Antibody variants against a putative DNA binding protein from Xenorhabdus bovienii

Let us begin with an arginine. It sat on a loop of our target, a putative DNA binding protein from Xenorhabdus bovienii, where both chains of an antibody Fv closed around it. Every structure and binding effect here was computed, and none was measured.

The target sequence: MNAQRLVAARKARRVSQQELGEALGINPEQAIGRISRYERGVSTPAYKIVRQIAKILNMPSWYFYTEDDDFAEQVLILYRENNPNRLLITKLQEQVQAQEYQEYTDALKEIQKIIGSLKNL

The starting antibody: VH: EVQLVQSGAEVKKPGESLKISCKGSGYSLADYLVGWVRQMPGKGLEWMGIIIANVGFIRYSPSFQGQVTISADKSITTAYLQWSSLKASDTAMYYCARRSEDGLMAYWGQGTLVTVSS VL: DIVMTQTPLSSPVTLGQPASISCRSSQSVEDKYGDIELSWLQQRPGQPPRLLIYDASSLYSGVPDRFSGSGAGTDFTLKISRVEAEDVGVYYCMQTELLPHTFGGGTKVEIK

The predicted pose of the binder on its target:
Amino acid sequence: MNAQRLVAARKARRVSQQELGEALGINPEQAIGRISRYERGVSTPAYKIVRQIAKILNMPSWYFYTEDDDFAEQVLILYRENNPNRLLITKLQEQVQAQEYQEYTDALKEIQKIIGSLKNL
Amino acid sequence: EVQLVQSGAEVKKPGESLKISCKGSGYSLADYLVGWVRQMPGKGLEWMGIIIANVGFIRYSPSFQGQVTISADKSITTAYLQWSSLKASDTAMYYCARRSEDGLMAYWGQGTLVTVSS
Amino acid sequence: DIVMTQTPLSSPVTLGQPASISCRSSQSVEDKYGDIELSWLQQRPGQPPRLLIYDASSLYSGVPDRFSGSGAGTDFTLKISRVEAEDVGVYYCMQTELLPHTFGGGTKVEIK
């Protein structure tokens, strides 16, 4: 998971580290600390937890696996606008999920190529 | 336009139960943080608790833990605030508030006046 | 809980003159990234609260620019440059950094 994406998404939604941690079911005393470790890259949440984070923050889960800032921004625009290409993005997200952690980088490179093709249309 | 519509004013006796509602006009509250706020007569605002219905998250302020129940319906379109046994000290105005897309507590219901007297 | 203390409790003001409201938190309402989780609300008589200022100093959409906010750390100020009749009401600061969220006690603005 890209820790900078977690920080960006959480702050854009103005969700505190305590709110996010408690909504994930973390004890109040540990909530801030656990989210802080995710955001500093010291601890990496499992994909199931990333899906819950995505739901709480109203973000597509694959956003948290993007490395390129311009790509991440454009994918969010498509997601927010209910763009017809959103079905394609959703299908790619399912492929990323099915390949788990090890291969997500390769899947994200394919997603970037497809998004680049849509920009040139 | 974002609107929160609350149920009408209530006049109750001590010991009675009550459930008041807050609904998004023409949209679902499921994805948004919704809060309940009490304002006792002539007093300030107090957070009672918050709910994010689609993830099942509910957090009460400590002074309201065990005093009320915050919930949402199965379709997650309506949020509720509920008492099993009202007290005269529950006489107050109750507001629901919703977080905006940018996370601001920008949307407020019109309020529900609850009067509890013998 | 973060305690929010507002002063004054009441601010009678001559129409067209400035008003200034203070809010002090019992601990910092800044997050680890320096963002300030402090808002100002207006409650006109008989009405629900209305968001005026967020992030201590940012004006919410549709709020007149005679309203301004400032401050950092634990000390915050709401100013009305020229009080108008419709500005009568109670003003609250609100922190959203820690759960539970908390309000200040309120400051009543009224016309002398």

Numbering runs sequentially along each chain. I will label antibody residues heavy or light, so unlabelled residues, like our arginine, Arg14, are the target's. Each mutant was built on, and compared with, the best design so far, the incumbent.

Mutant 1. We began with heavy p.Gly103Arg + light p.Leu99Phe. The glycine had grazed Arg13 and Arg14; the leucine had rested against Gln18 and Glu19, its backbone hydrogen-bonded to Gln18. According to the structural model, the pair greatly decreased binding, and we kept the start. No reliable pose emerged. Positive charge beside two arginines, or crowding by either larger side chain, may have been responsible.

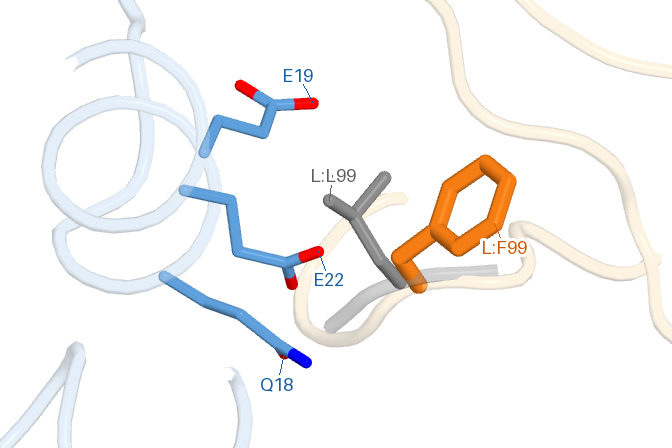
Light p.Leu99Phe is shown with the old side chain gray, the new one orange, and target Gln18, Glu19 and Glu22 blue. Dashes in these pictures mark polar contacts in a single prediction; the text counts only contacts that most of the models share.

Mutant 2. Next came light p.Tyr33Lys + light p.Glu97Arg. The tyrosine had lain against Val7 and Lys11 and hydrogen-bonded to Glu39, while the glutamate had brushed Ser16. This variant behaved as a severely compromised binder in the prediction and was dropped. Its placement was uncertain, but both mutations added positive charge, plausibly a poor match for this basic stretch of the target.

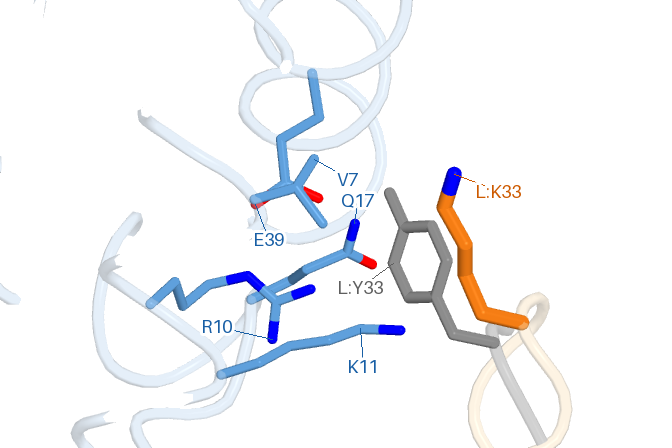
Light p.Tyr33Lys is shown with target Val7, Lys11 and Glu39.

Mutant 3. Light p.Lys32Ser replaced a CDR-L1 lysine that had hydrogen-bonded to Ser36. Scoring it suggested better binding, and it became the incumbent. The serine gave up that bond and only skimmed Gln17, so contacts did not explain the gain. Perhaps shedding positive charge near Arg10 and Lys11 helped.

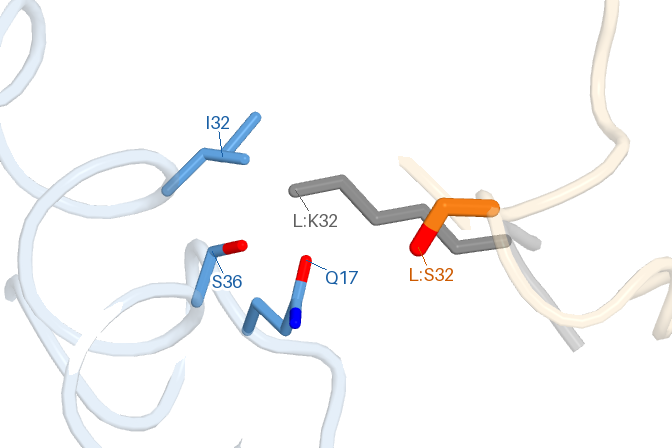
Light p.Lys32Ser is shown with target Gln17, Ile32 and Ser36.

Mutant 4. Through light p.Glu37Tyr, we changed a CDR-L1 residue that had scarcely reached Arg14. Predicted affinity rose sharply, and the mutation was carried forward. The tyrosine hydrogen-bonded to Arg10 and settled against Ser16, probably filling underused space. Its neighbours adjusted: light Asp31 lost its salt bridge to Lys11, light Asp35 packed against that lysine, light Leu98 met Gln18, and light Leu99 shifted its packing from Gln18 to Glu22.

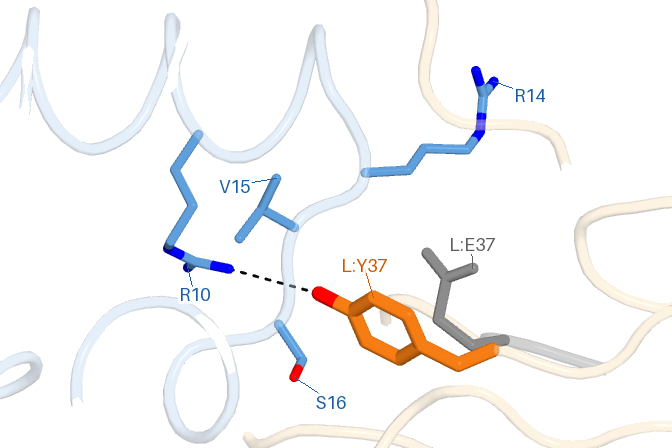
Light p.Glu37Tyr is shown with target Arg10, Arg14 and Ser16.

Mutant 5. Heavy p.Val55Met + light p.Tyr33Gln altered a valine resting on Lys55 and Ile56, and the tyrosine contacting Val7, Lys11 and Glu39. With these, the antibody was expected to bind far less avidly, so the incumbent stayed. Methionine kept the valine's partners. Glutamine still met Val7 and Lys11, adding a backbone hydrogen bond to the latter, but missed Glu39. Losing the ring and its hydroxyl was a plausible cause, although the methionine could have contributed.

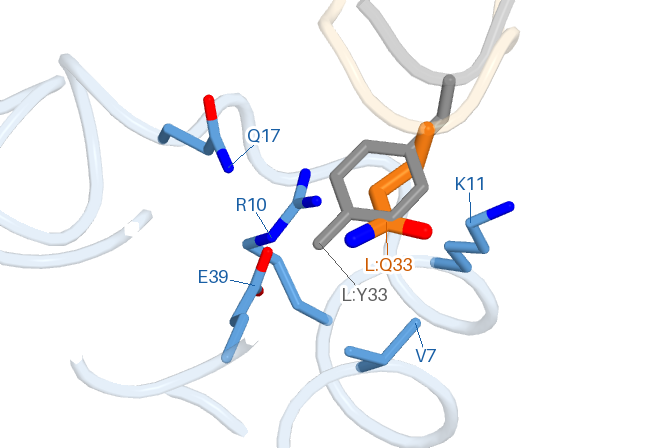
Light p.Tyr33Gln is shown with target Val7, Lys11 and Glu39.

Mutant 6. Light p.Asp35Tyr + light p.Tyr54Asp replaced an aspartate salt-bridged to Lys11 and a framework tyrosine lying against Arg14. According to the model, binding decreased, and neither was kept. The new tyrosine touched Lys11 without pairing its charge, while the new aspartate bridged to Arg14. Backbone hydrogen bonds from CDR-H3 to Arg13 and Arg14 disappeared, as did the bond from light Tyr33 to Glu39. Those losses apparently outweighed the new contacts.

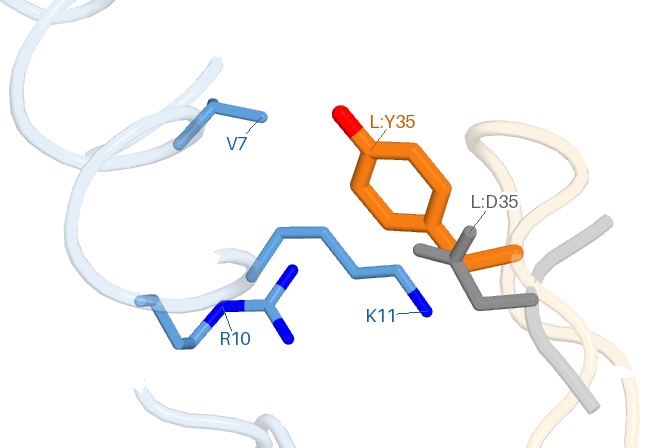
Light p.Asp35Tyr is shown with target Val7, Arg10 and Lys11.

Mutant 7. Heavy p.Asp102Glu lengthened a CDR-H3 residue that had held Arg14 by a salt bridge and a backbone hydrogen bond. The modelled variant behaved as a binder equivalent to the incumbent, which remained. Only the backbone bond survived, suggesting that this salt bridge contributed little.

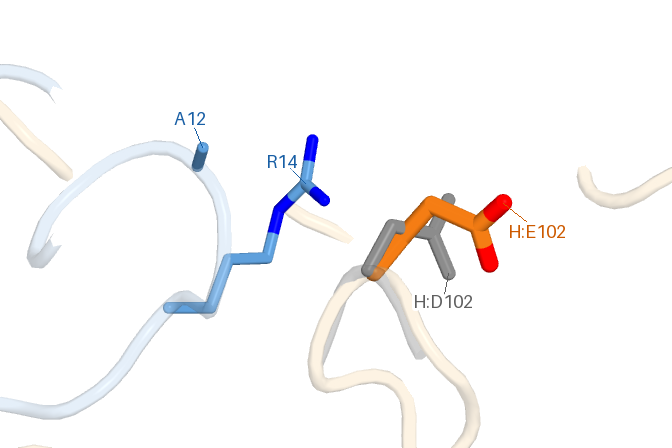
Heavy p.Asp102Glu is shown with target Ala12 and Arg14.

Mutant 8. Heavy p.Leu33Trp + heavy p.Ile52Leu changed residues in CDR-H1 and CDR-H2 that had made only glancing contact with Glu19. Scoring the pair suggested better binding, giving us a new incumbent. Tryptophan lay across Val15 and Glu19, and leucine reached Ile56. Fuller nonpolar packing probably helped, though we could not divide the credit.

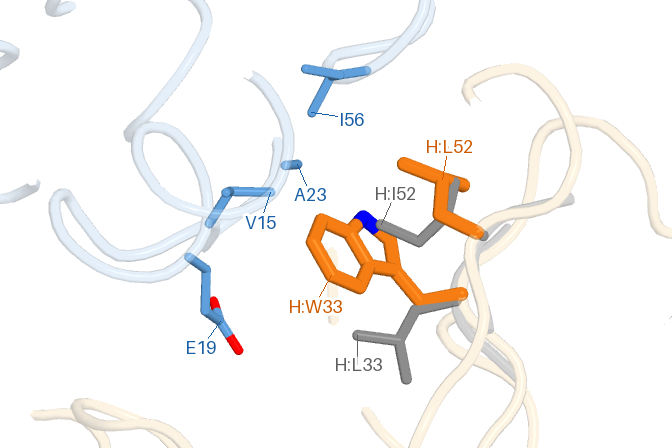
Heavy p.Leu33Trp + heavy p.Ile52Leu are shown with target Val15, Glu19, Ala23 and Ile56.

Mutant 9. Through heavy p.Glu101Tyr, we replaced a glutamate that had engaged Arg13 by salt bridge and backbone hydrogen bond. Computed affinity held steady, and the incumbent stood. Tyrosine touched Arg13, Asn58, Tyr79, Arg80 and Glu81 and hydrogen-bonded to the backbone of Asn58. That broader contact seemingly just offset the lost bonds, which included the salt bridge from heavy Asp102 to Arg14.

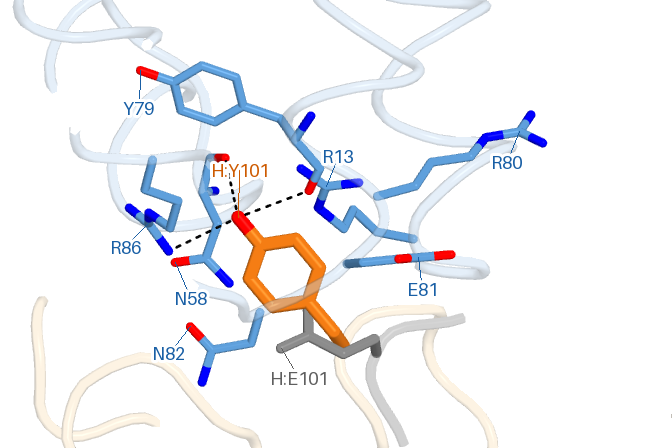
Heavy p.Glu101Tyr is shown with target Arg13, Asn58, Tyr79, Arg80 and Glu81.

Mutant 10. Light p.Glu97Leu changed a CDR-L3 residue whose backbone by then hydrogen-bonded to Ser16. With it, the antibody was expected to bind much as before, and we kept the glutamate. The bond persisted, presumably because it did not require an acidic side chain.

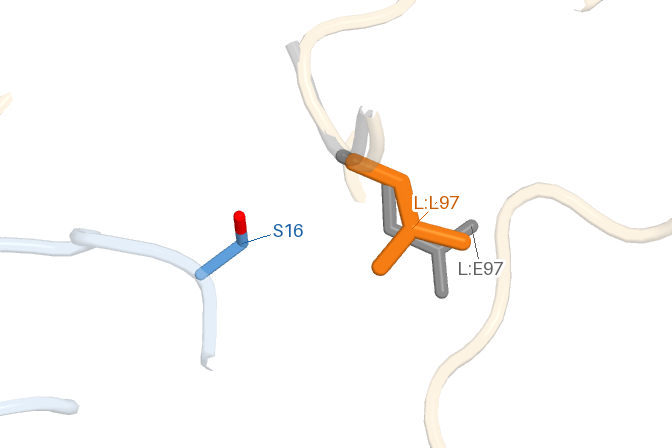
Light p.Glu97Leu is shown with target Ser16.

Mutant 11. Heavy p.Phe57Tyr + light p.Leu98Gln altered a ring covering Glu22 and Ala23 and a leucine against Gln18. According to the model, binding was essentially unaffected, so neither was adopted. Tyrosine kept the packing and added a hydrogen bond to Glu22, while glutamine largely withdrew from Gln18. The effects may have been small, or may have cancelled.

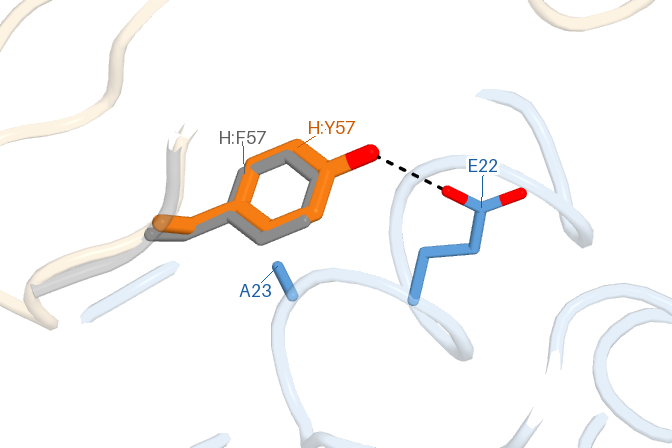
Heavy p.Phe57Tyr is shown with target Glu22 and Ala23.

Mutant 12. Heavy p.Arg59Phe + heavy p.Gly103Lys replaced an arginine salt-bridged to Glu22 and the glycine beside Arg13 and Arg14. This variant behaved as a much weaker binder in the prediction and was discarded. Phenylalanine hardly met Glu22, lysine only grazed Arg14, and heavy Glu101 lost its bridge to Arg13. Broken charge pairs and added repulsion were both plausible causes.

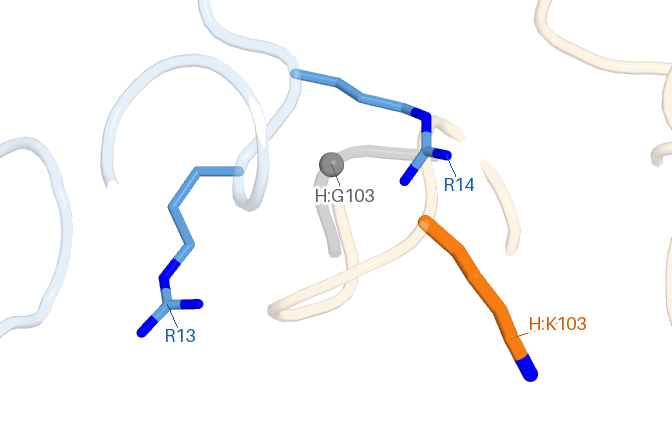
Heavy p.Gly103Lys is shown with target Arg13 and Arg14.

Mutant 13. Heavy p.Arg99Phe changed a CDR-H3 arginine salt-bridged to Glu19. Scoring it suggested unchanged binding, leaving the incumbent in place. Phenylalanine found no lasting partner, and heavy Glu101 lost its backbone bond to Arg13. The contacts did not explain this tolerance.

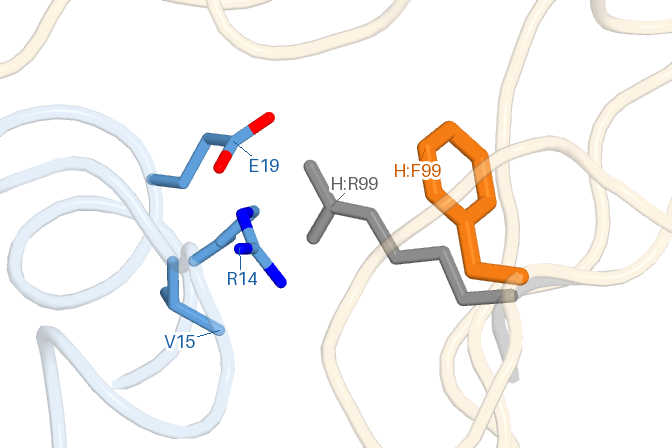
Heavy p.Arg99Phe is shown with target Arg14, Val15 and Glu19.

Mutant 14. Through light p.Leu98Glu, we revisited the leucine against Gln18. Predicted affinity held level, and the leucine stayed. Glutamate made the same contact, probably through its methylene groups, so a wholly nonpolar side chain seemed unnecessary.

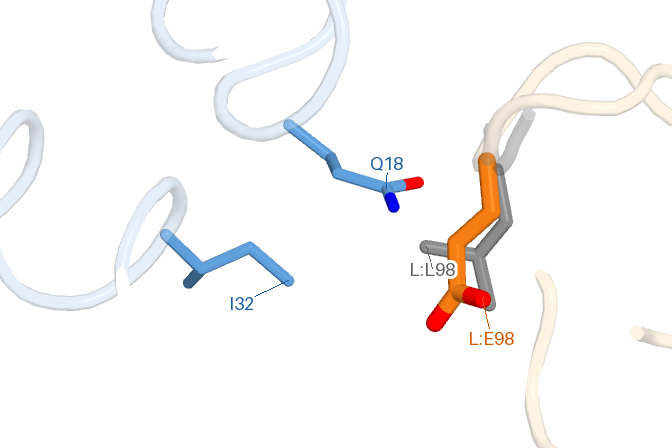
Light p.Leu98Glu is shown with target Gln18 and Ile32.

Mutant 15. Heavy p.Asp102Ser + light p.Asp35Gln neutralized aspartates salt-bridged to Arg14 and Lys11, respectively. With both, the antibody was expected to bind about as before, and the incumbent remained. Serine hydrogen-bonded to Arg14 through backbone and side chain, while glutamine left Lys11 and merely brushed Arg14. A new bridge from light Asp31 to Arg10 may have compensated.

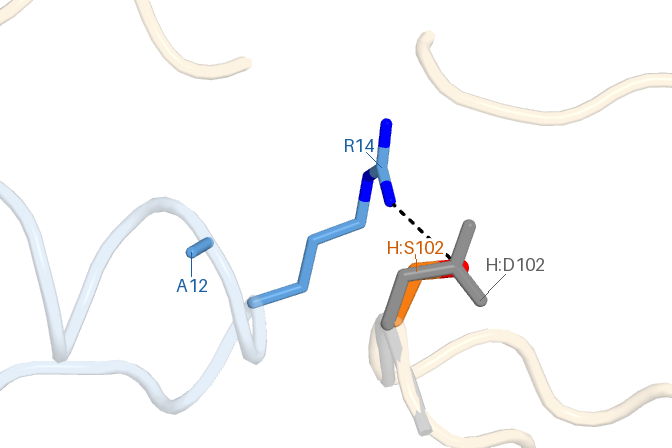
Heavy p.Asp102Ser is shown with target Ala12 and Arg14.

The best design overall was therefore mutant 8, predicted to bind far better than the start, with a confidently modelled interface. It carried heavy p.Leu33Trp + heavy p.Ile52Leu + light p.Lys32Ser + light p.Glu37Tyr.

Its sequence: VH: EVQLVQSGAEVKKPGESLKISCKGSGYSLADYWVGWVRQMPGKGLEWMGIILANVGFIRYSPSFQGQVTISADKSITTAYLQWSSLKASDTAMYYCARRSEDGLMAYWGQGTLVTVSS VL: DIVMTQTPLSSPVTLGQPASISCRSSQSVEDSYGDIYLSWLQQRPGQPPRLLIYDASSLYSGVPDRFSGSGAGTDFTLKISRVEAEDVGVYYCMQTELLPHTFGGGTKVEIK

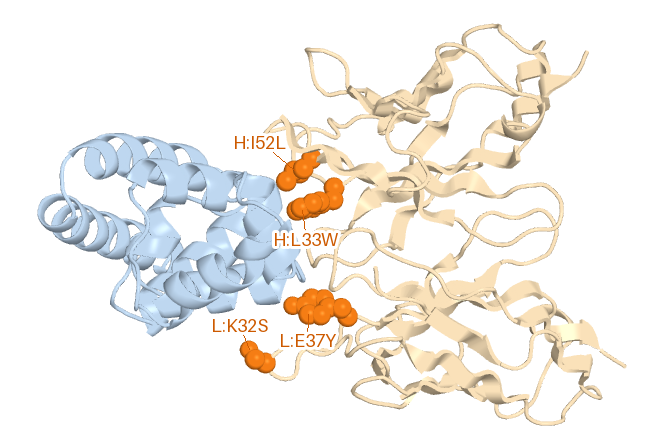
The final complex is shown with the target pale blue, the antibody pale orange, and side chains differing from the start as orange spheres.

So what did this target want? The predictions most clearly favored tyrosine at light 37, reaching Arg10 and Ser16, and preferred serine to lysine at light 32. They favored heavy Trp33 and heavy Leu52 together, covering Val15, Glu19 and Ile56. The best design also surrounded Arg14 with heavy Asp102, heavy Leu104, light Tyr54 and light Asp55, combining packing with negative charge.

On the weaker evidence of paired mutations, the predictions favored keeping tyrosines at light 33 and 54, leucine at light 99, arginine at heavy 59 opposite Glu22, and glycine at heavy 103. Heavy 99, 101 and 102 and light 98 tolerated the replacements tried, so not every salt bridge appeared essential. The recurring thing to avoid was added positive charge facing the target's basic stretch from Arg10 to Arg14.